# A nanobody against a YlxR family protein

The target is a YlxR family protein from Chloroflexota, or possibly one domain of it: MGLKTVRKTQGNRPKHVPQRTCIACRQVAGKRALVRLVRTEQGVEVDPTGKRSGRGAYLHPYQECWQAALRSNRLEQALRTRISEANRQQLAAYMATLPLNAAADQAADEHHEVKSTAETHVSHPRP

The starting binder is a 112-residue nanobody: EVQLVESGGGLVQAGGSLRLSCVASGITISGEVNAWYRQPPGNERDWVATIFLSFIQYADSVKGRFTVSRDNAKNTLYLQMNSLEPEDTATYYCWDYKDDIWGQGTLVTVSS

Predicted complex (target, then binder):
Amino acid sequence: MGLKTVRKTQGNRPKHVPQRTCIACRQVAGKRALVRLVRTEQGVEVDPTGKRSGRGAYLHPYQECWQAALRSNRLEQALRTRISEANRQQLAAYMATLPLNAAADQAADEHHEVKSTAETHVSHPRP
Amino acid sequence: EVQLVESGGGLVQAGGSLRLSCVASGITISGEVNAWYRQPPGNERDWVATIFLSFIQYADSVKGRFTVSRDNAKNTLYLQMNSLEPEDTATYYCWDYKDDIWGQGTLVTVSS
Repeated sequence: MGLKTVRKTQGNRPKHVPQRTCIACRQVAGKRALVRLVRTEQGVEVDPTGKRSGRGAYLHPYQECWQAALRSNRLEQALRTRISEANRQQLAAYMATLPLNAAADQAADEHHEVKSTAETHVSHPRP
Repeated sequence: EVQLVESGGGLVQAGGSLRLSCVASGITISGEVNAWYRQPPGNERDWVATIFLSFIQYADSVKGRFTVSRDNAKNTLYLQMNSLEPEDTATYYCWDYKDDIWGQGTLVTVSS
């Protein structure tokens, strides 16, 4: 019986896992599944930790989503700022480090790094 | 009109080296975002390296072994591949962000 929670007054829902929308494909995903971009005094930058101050926007870590955002005004609208061509090129350089789409990302996961930390060392790390 | 053409692929023994070239025509790649990708047989195309001015990044699997560079006078992108491993066998493609174009690819086969 617990009590409930009952008192959740005023329609206040329990806190949800942080969810964000990819500005390119409009799908909702958990915040950690997306890359945050932040408006700064120097322009728009990738925010790897998600902790930089400033207005943010989110994209899936796939070139497909980034191409749609960078070749349109979606990112400018989301961040309420202009993005210079030089800044777009900086962001495109980052985009070029990402998998092309979700399928490419899944294929990369199959190639799991086994030698990771091999901390166990029980073995000697032999390639 | 706009074209990227890779060359330099071939068969090489594990531990060997190759240098790939990507000659651009119809566009100027100086100052642009360019990248190398590779597609292993039967697999998806994977990112290898990116160059934009002084910004250079490598996939973890090739870091320390591959070097991307560009010769602006020749409008050519390069990928120097050292210490090749059988897992590096793939068709290698260059890509240009500005016109969103790919080359036709050049095959690299690394035998054990």

The site is mostly helical. The target's A92, A93, M95 and A96 form a nonpolar patch, with Q89 and Q90 at one edge and Q63, Q67 and R71 at another. The nanobody brings CDR1 to Q89, CDR2 to Q90 and A93, and CDR3 to R71 and M95, while its framework residues Y37 and W47 lie against the target around A96. Numbering is sequential along each chain and follows no antibody scheme.

Every structure and binding verdict here is a prediction drawn from a modeled interface, with nothing measured. Each candidate is built on the working design, the best so far, and compared with it.

## The aromatic residues of CDR3 and CDR2

The first candidate, T50S+Y97S, is predicted to be strongly destabilizing for binding. In the starting design, T50 rests on the target's A93 and A96, and Y97 lies across R71, A92 and M95, its backbone hydrogen-bonded to R71. With two serines, the model cannot place the binder reliably. Both substitutions remove nonpolar surface, so either could be responsible.

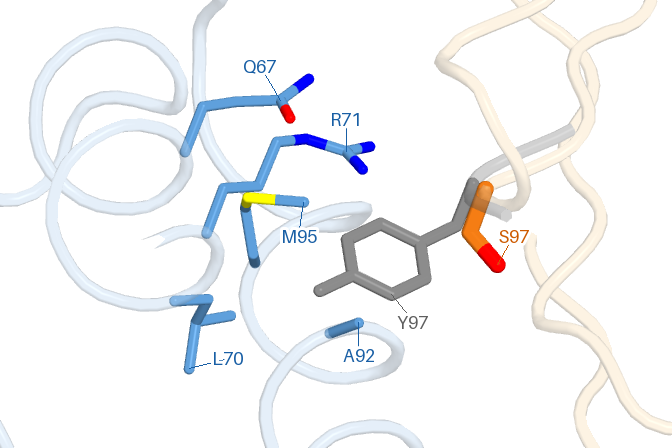
Y97S overlaid on the earlier pose near the target's R71, A92 and M95, with the old side chain gray, the new one orange and target residues blue. The close-ups each come from a single predicted structure, whose polar contacts are dashed; the discussion ignores those that don't recur across predictions.

So how does Y97D compare with the working design? It is predicted to bind far more weakly, with no dependable pose. An aspartate might seem a natural partner for the target's R71, but it is short and charged, and presumably cannot replace a ring that also covers A92 and M95.

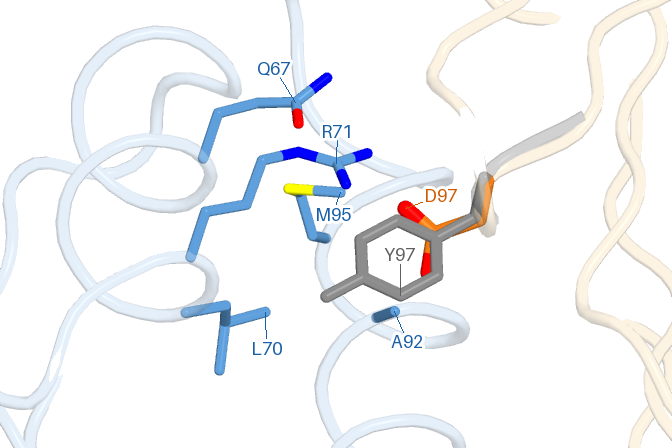
Y97D overlaid on the earlier pose, beside the target's L70, R71, A92 and M95.

Per the model, F52W probably enhances recognition of the target. The tryptophan meets the same target residues as the phenylalanine, Q89, Q90 and A93, while the binder's T50 slips off A93. No new partner explains the gain, though a broader ring may cover the glutamines better. F52W enters the working design.

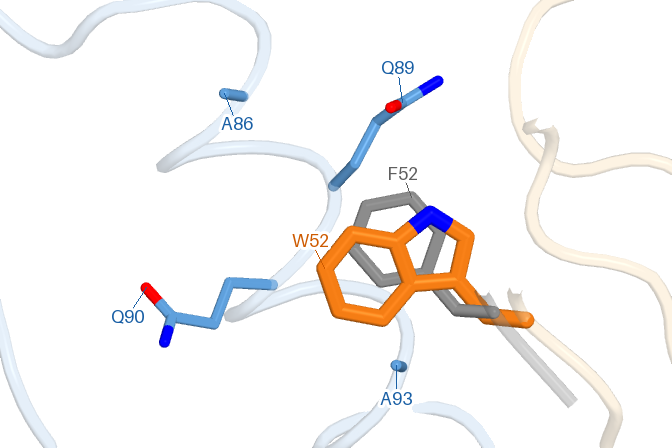
F52W with the target's A86, Q89, Q90 and A93.

With Q57L+Y97F in place, predicted binding falls sharply. The binder's Q57 had leaned on the target's T97, and Y97 had spanned R71, A92 and M95. Both replacements are less polar, but the candidate has no trustworthy pose, and their effects cannot be separated here.

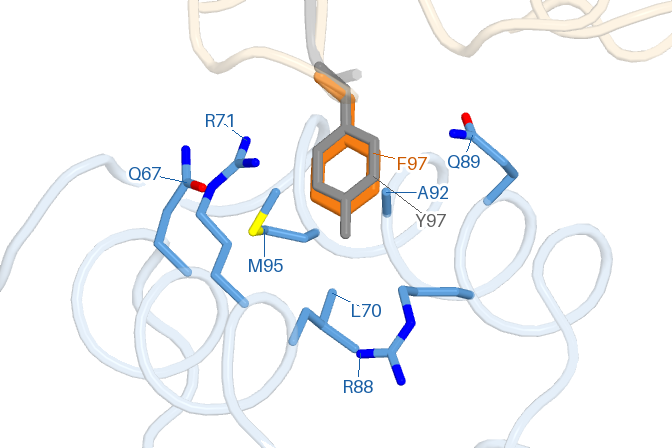
Y97F among the target's L70, R71, A92 and M95.

Consider F55L. Relative to the working design, predicted affinity is lowered. The binder's F55 had rested against the target's A93, and with leucine the docking becomes uncertain. Keeping this CDR2 position hydrophobic is apparently not enough to preserve the fit.

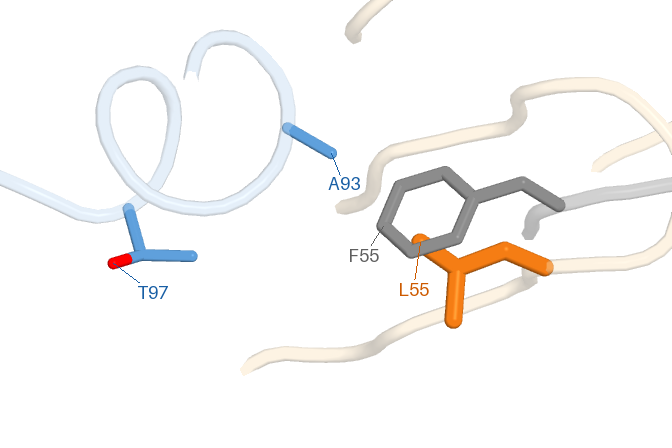
F55L near the target's A93 and T97.

## CDR1 at the target's Q89

Introduced into this binder, E32S+V33T is about neutral for predicted binding. S32 only grazes the target's Q89, to which E32 was hydrogen-bonded. T33 keeps valine's contact with A92 and A93 and adds hydrogen bonds to Q89, including its backbone.

The pose shifts, bringing the binder's T50 onto A93 and Y97 onto Q89. In the framework, however, Y37 and R45 leave the target's L100, and W47 loses its hydrogen bond to the A96 backbone. Gains and losses seem to cancel, and neither substitution is kept.

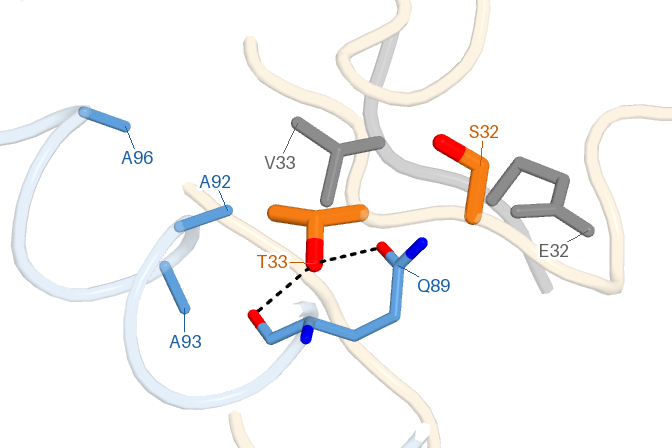
E32S+V33T beside the target's Q89, A92 and A93.

## Around the target's M95 and R71

The next candidate, W95I+D100T, is strongly destabilizing for binding in the model. In the working design, the binder's W95 sits against the target's M95, and D100 now forms a salt bridge with R71. Isoleucine offers less surface and threonine has no charge. No reliable complex emerges, and either loss could explain that.

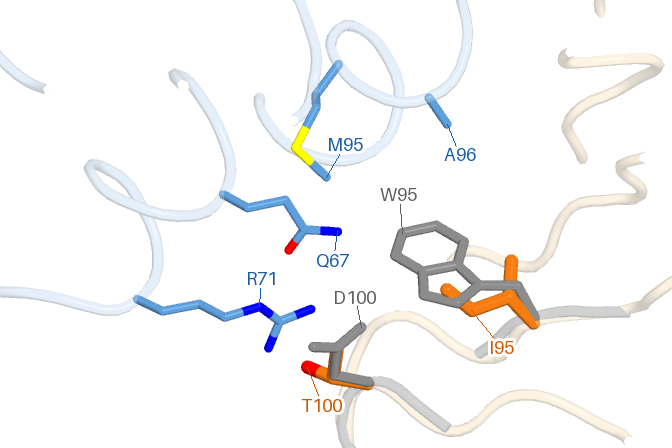
W95I+D100T overlaid on the earlier pose, with the target's Q67, R71, M95 and A96.

Set against the working design, T50V+W95V is expected to bind far more weakly. Valine has threonine's shape but cannot make the hydrogen bond that T50 now offers to the target's A96 backbone. At binder position 95, it puts a small side chain where a large ring met M95. The pose is left unresolved, as is the share of each substitution.

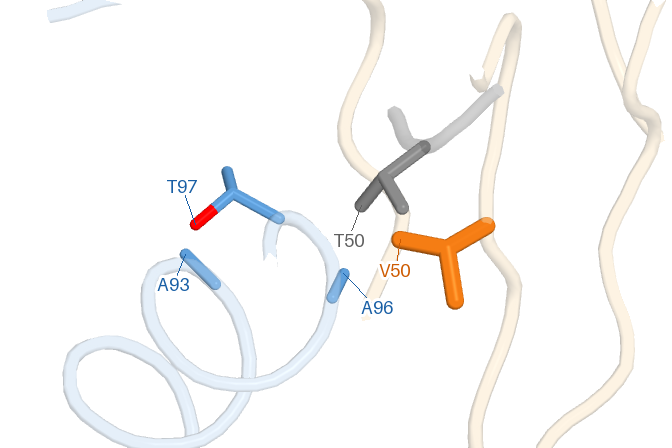
T50V near the target's A93, A96 and T97.

The model suggests that W95I+D100W greatly impairs recognition, again without a credible pose. A tryptophan at binder position 100 could in principle stack on the target's R71, but it gives up the salt bridge and does not rescue a binder lacking the W95 ring. Every candidate that shrinks W95 fares badly, which suggests that the ring matters, although it is never replaced alone.

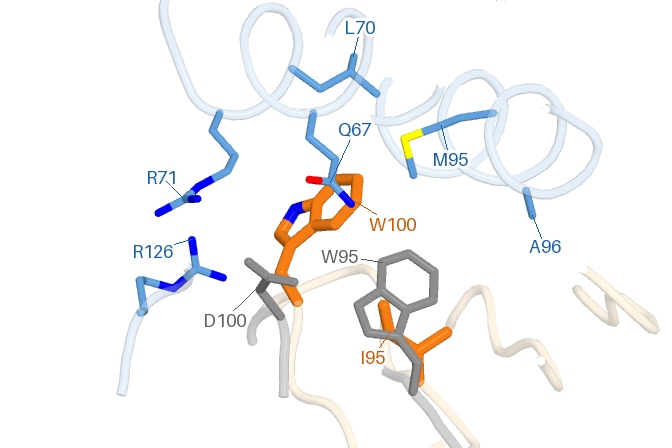
W95I+D100W with the target's Q67, L70, R71 and M95.

With F55Q+Y97F in place, predicted binding rises sharply. Q55 gives up the phenylalanine's contact with the target's A93 and finds no consistent partner. F97 keeps the tyrosine's contacts, including the backbone hydrogen bond to R71, and also reaches L70, a nonpolar neighbor that plausibly suits a ring without a hydroxyl.

The binder shifts, so that T50 regains A93, W52 hydrogen-bonds to Q89, and the K98 backbone bonds to R71. In exchange, Y37 leaves L100, W52 leaves A93, and W47 loses its bond to the A96 backbone. Y97F fared badly alongside Q57L, so the credit belongs to this pair as a whole, and both substitutions join the working design.

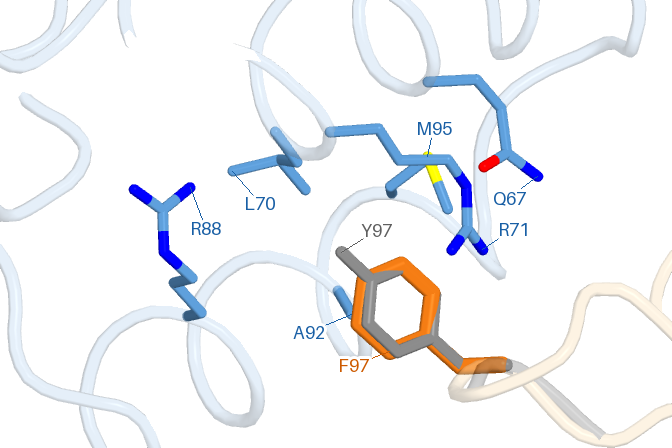
Y97F with the old binder overlaid on the new pose, among the target's L70, R71, A92 and M95.

## CDR1 and CDR2 along the glutamine edge

Consider E32S+V33T on this new background. Predicted affinity is neither appreciably raised nor lowered. As before, S32 gives up the glutamate's hydrogen bond to the target's Q89, while T33 makes its own and stays against A92 and A93. The binder shifts and F97 reaches Q89, but G31 loses its backbone bond to Q89, E44 leaves A104 and R45 leaves L100. It looks like another even trade, and the working design stands.

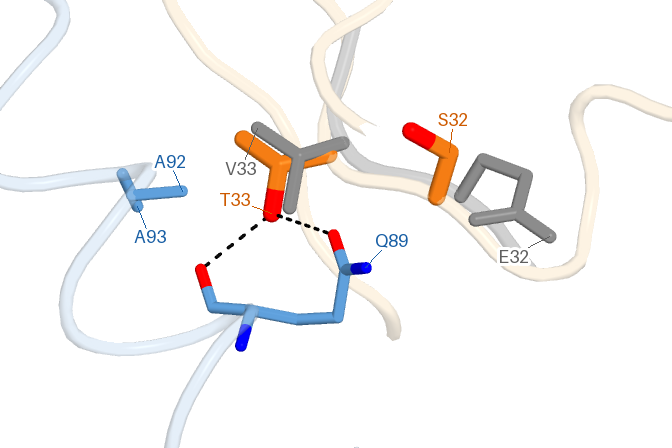
E32S+V33T with the target's Q89, A92 and A93.

Introduced alone, W52Y is a setback for predicted binding. Tyrosine still lies against the target's Q89 and Q90, but lacks the tryptophan's contact with A86 and its hydrogen bond to Q89. As the pose adjusts, the backbone hydrogen bond to Q89 passes from the binder's G31 to V33, and F97 reaches Q89. On this background, those gains apparently do not make up for the losses.

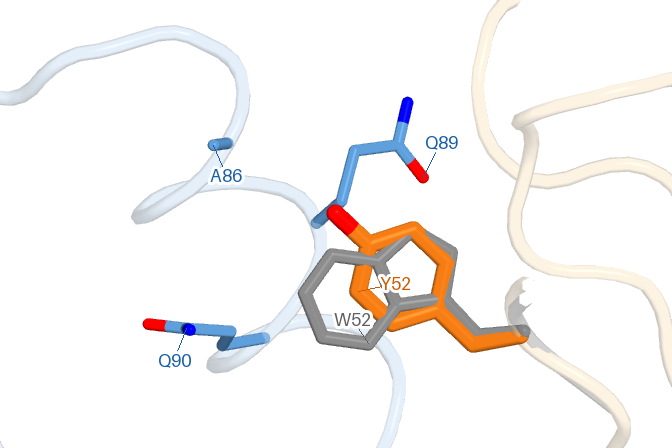
W52Y with the old binder overlaid on the new pose, near the target's A86, Q89 and Q90.

The candidate E32S+W52Y is predicted to be stabilizing for binding. Y52 makes the same reduced contacts, and S32 only brushes the target's Q89. Again the pose moves, V33 takes over the backbone bond from G31, and F97 meets Q89. This time the binder's D100 also exchanges a hydrogen bond to Q67 for a salt bridge with R71.

Since W52Y alone was a setback, E32S makes the difference in this setting. Perhaps the shorter side chain lets the tyrosine-bearing binder settle more favorably, though the contacts do not establish how. Both substitutions are carried forward.

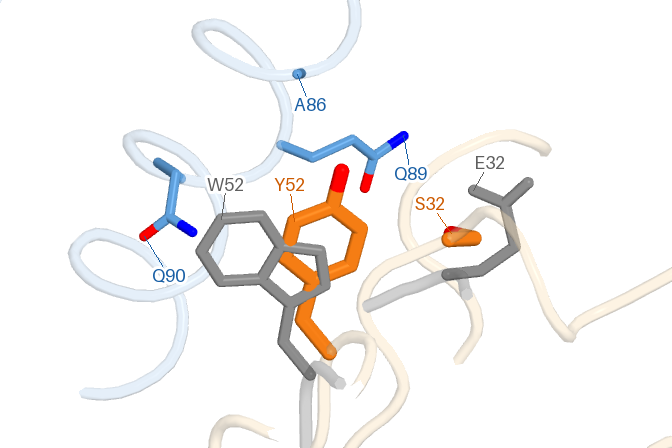
E32S+W52Y beside the target's A86, Q89 and Q90.

Next to the new working design, S32A+D100S is predicted to bind far more weakly, and its placement is uncertain. S32 had hardly any contact with the target, whereas D100 both lay against R71 and paired with its charge. The lost salt bridge is the likelier cause, but alanine might also disturb CDR1.

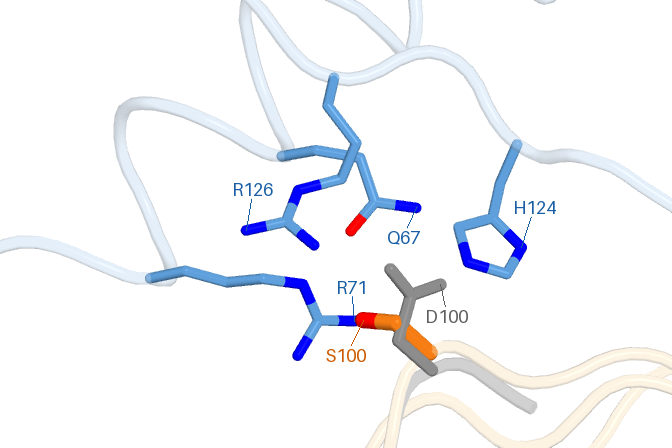
D100S overlaid on the earlier pose, near the target's Q67 and R71.

According to the model, Y52R severely impairs recognition. Arginine keeps contact with the target's Q89 and Q90 and even adds a hydrogen bond to the A86 backbone. But the pose shifts, the backbone bond to Q89 reverts from the binder's V33 to G31, and F97 loses Q89. These exchanges do not fully explain so large a drop; a flexible, charged side chain may be a poor stand-in for a flat ring.

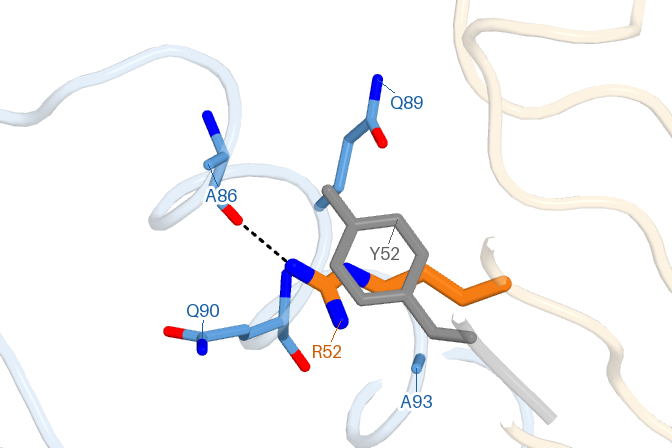
Y52R with the target's A86, Q89, Q90 and A93.

## CDR1 and CDR3 beside the target's A92

With S32Q+F97L in place, computed binding falls steeply, and no convincing pose remains. F97 had spanned the target's L70, R71, Q89, A92 and M95, a stretch that leucine probably cannot cover. That fits the earlier results with serine and aspartate at this position, although glutamine also adds bulk where S32 just skimmed Q89.

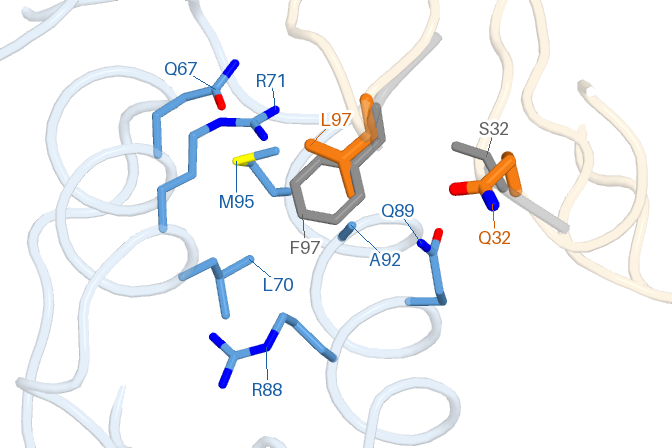
S32Q+F97L overlaid on the earlier pose, with the target's L70, R71, Q89, A92 and M95.

Now take G31V, for which predicted affinity is lowered. Glycine and valine alike make only glancing contact with the target's Q89, yet the pose moves. Contacts do not explain the decline. A branched side chain may restrict a loop conformation that glycine allows.

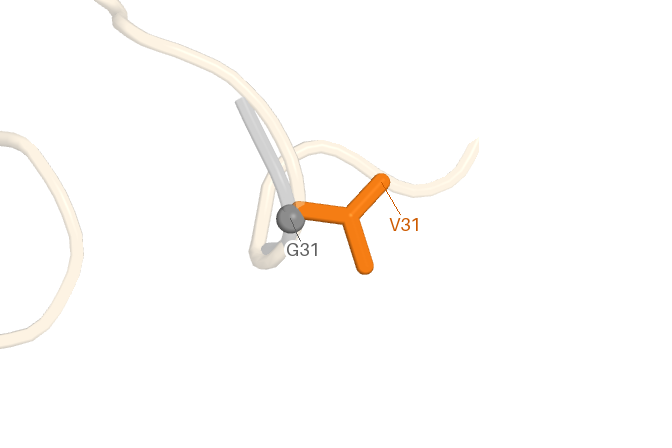
G31V with the old binder overlaid on the new pose and no target residue close enough to be drawn.

Introduced into the working design, V33I is a major setback for predicted binding. V33 fits against the target's Q89, A92 and A93, with its backbone hydrogen-bonded to Q89, whereas the isoleucine variant cannot be docked with confidence. Threonine, which is about valine's size, was tolerated alongside E32S, so the extra carbon probably crowds a tight space.

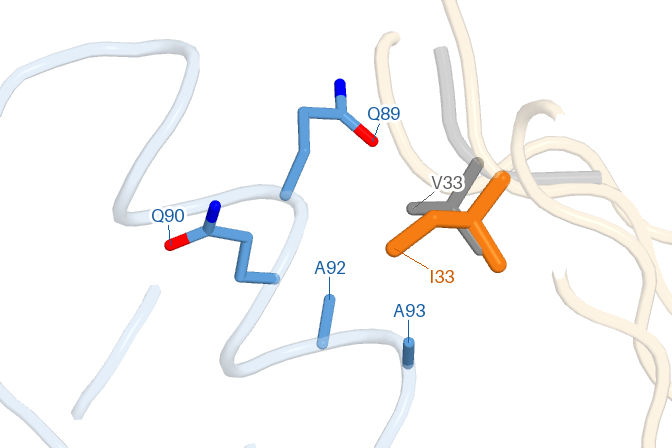
V33I against the target's Q89, Q90, A92 and A93.

## The interface as a whole

The best design carries E32S+F52Y+F55Q+Y97F relative to the start. It is predicted to bind far better than the starting nanobody, with a confidently modeled interface.

Its sequence is: EVQLVESGGGLVQAGGSLRLSCVASGITISGSVNAWYRQPPGNERDWVATIYLSQIQYADSVKGRFTVSRDNAKNTLYLQMNSLEPEDTATYYCWDFKDDIWGQGTLVTVSS

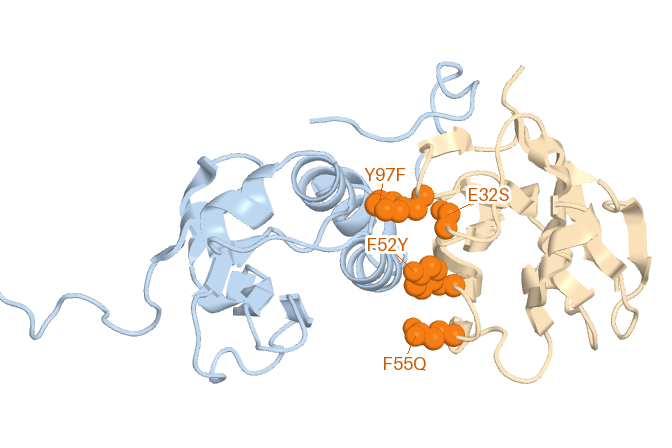
The whole final complex, with the target pale blue, the binder pale orange and the side chains that differ from the start shown as orange spheres.

The predictions favor aromatic cover over the target's nonpolar patch, with polar contacts at its rim. In CDR3, that means F97 across the target's L70, R71, Q89, A92 and M95, W95 against M95, and an acidic D100 paired with R71. Smaller, nonaromatic residues at 95 or 97 and loss of the charge at 100 look best avoided, though most of that evidence comes from paired substitutions.

At the glutamine edge, the predictions favor a ring at binder position 52 against the target's Q89 and Q90, with tyrosine preferred only in company with S32. Position 33 suits a valine-sized side chain over A92 and A93, and position 31 does better as glycine. Position 55 can be polar alongside F97, and in the final model Q55 hydrogen-bonds to Q90. The binder's T50, Y37, W47 and E44 complete the contact with the target's A93, Q63, A96, T97 and A104.

The model disfavors arginine at binder position 52, leucine at 55 and added bulk at 31 or 33. Because the whole nanobody can shift, each substitution is best judged together with the others it will accompany.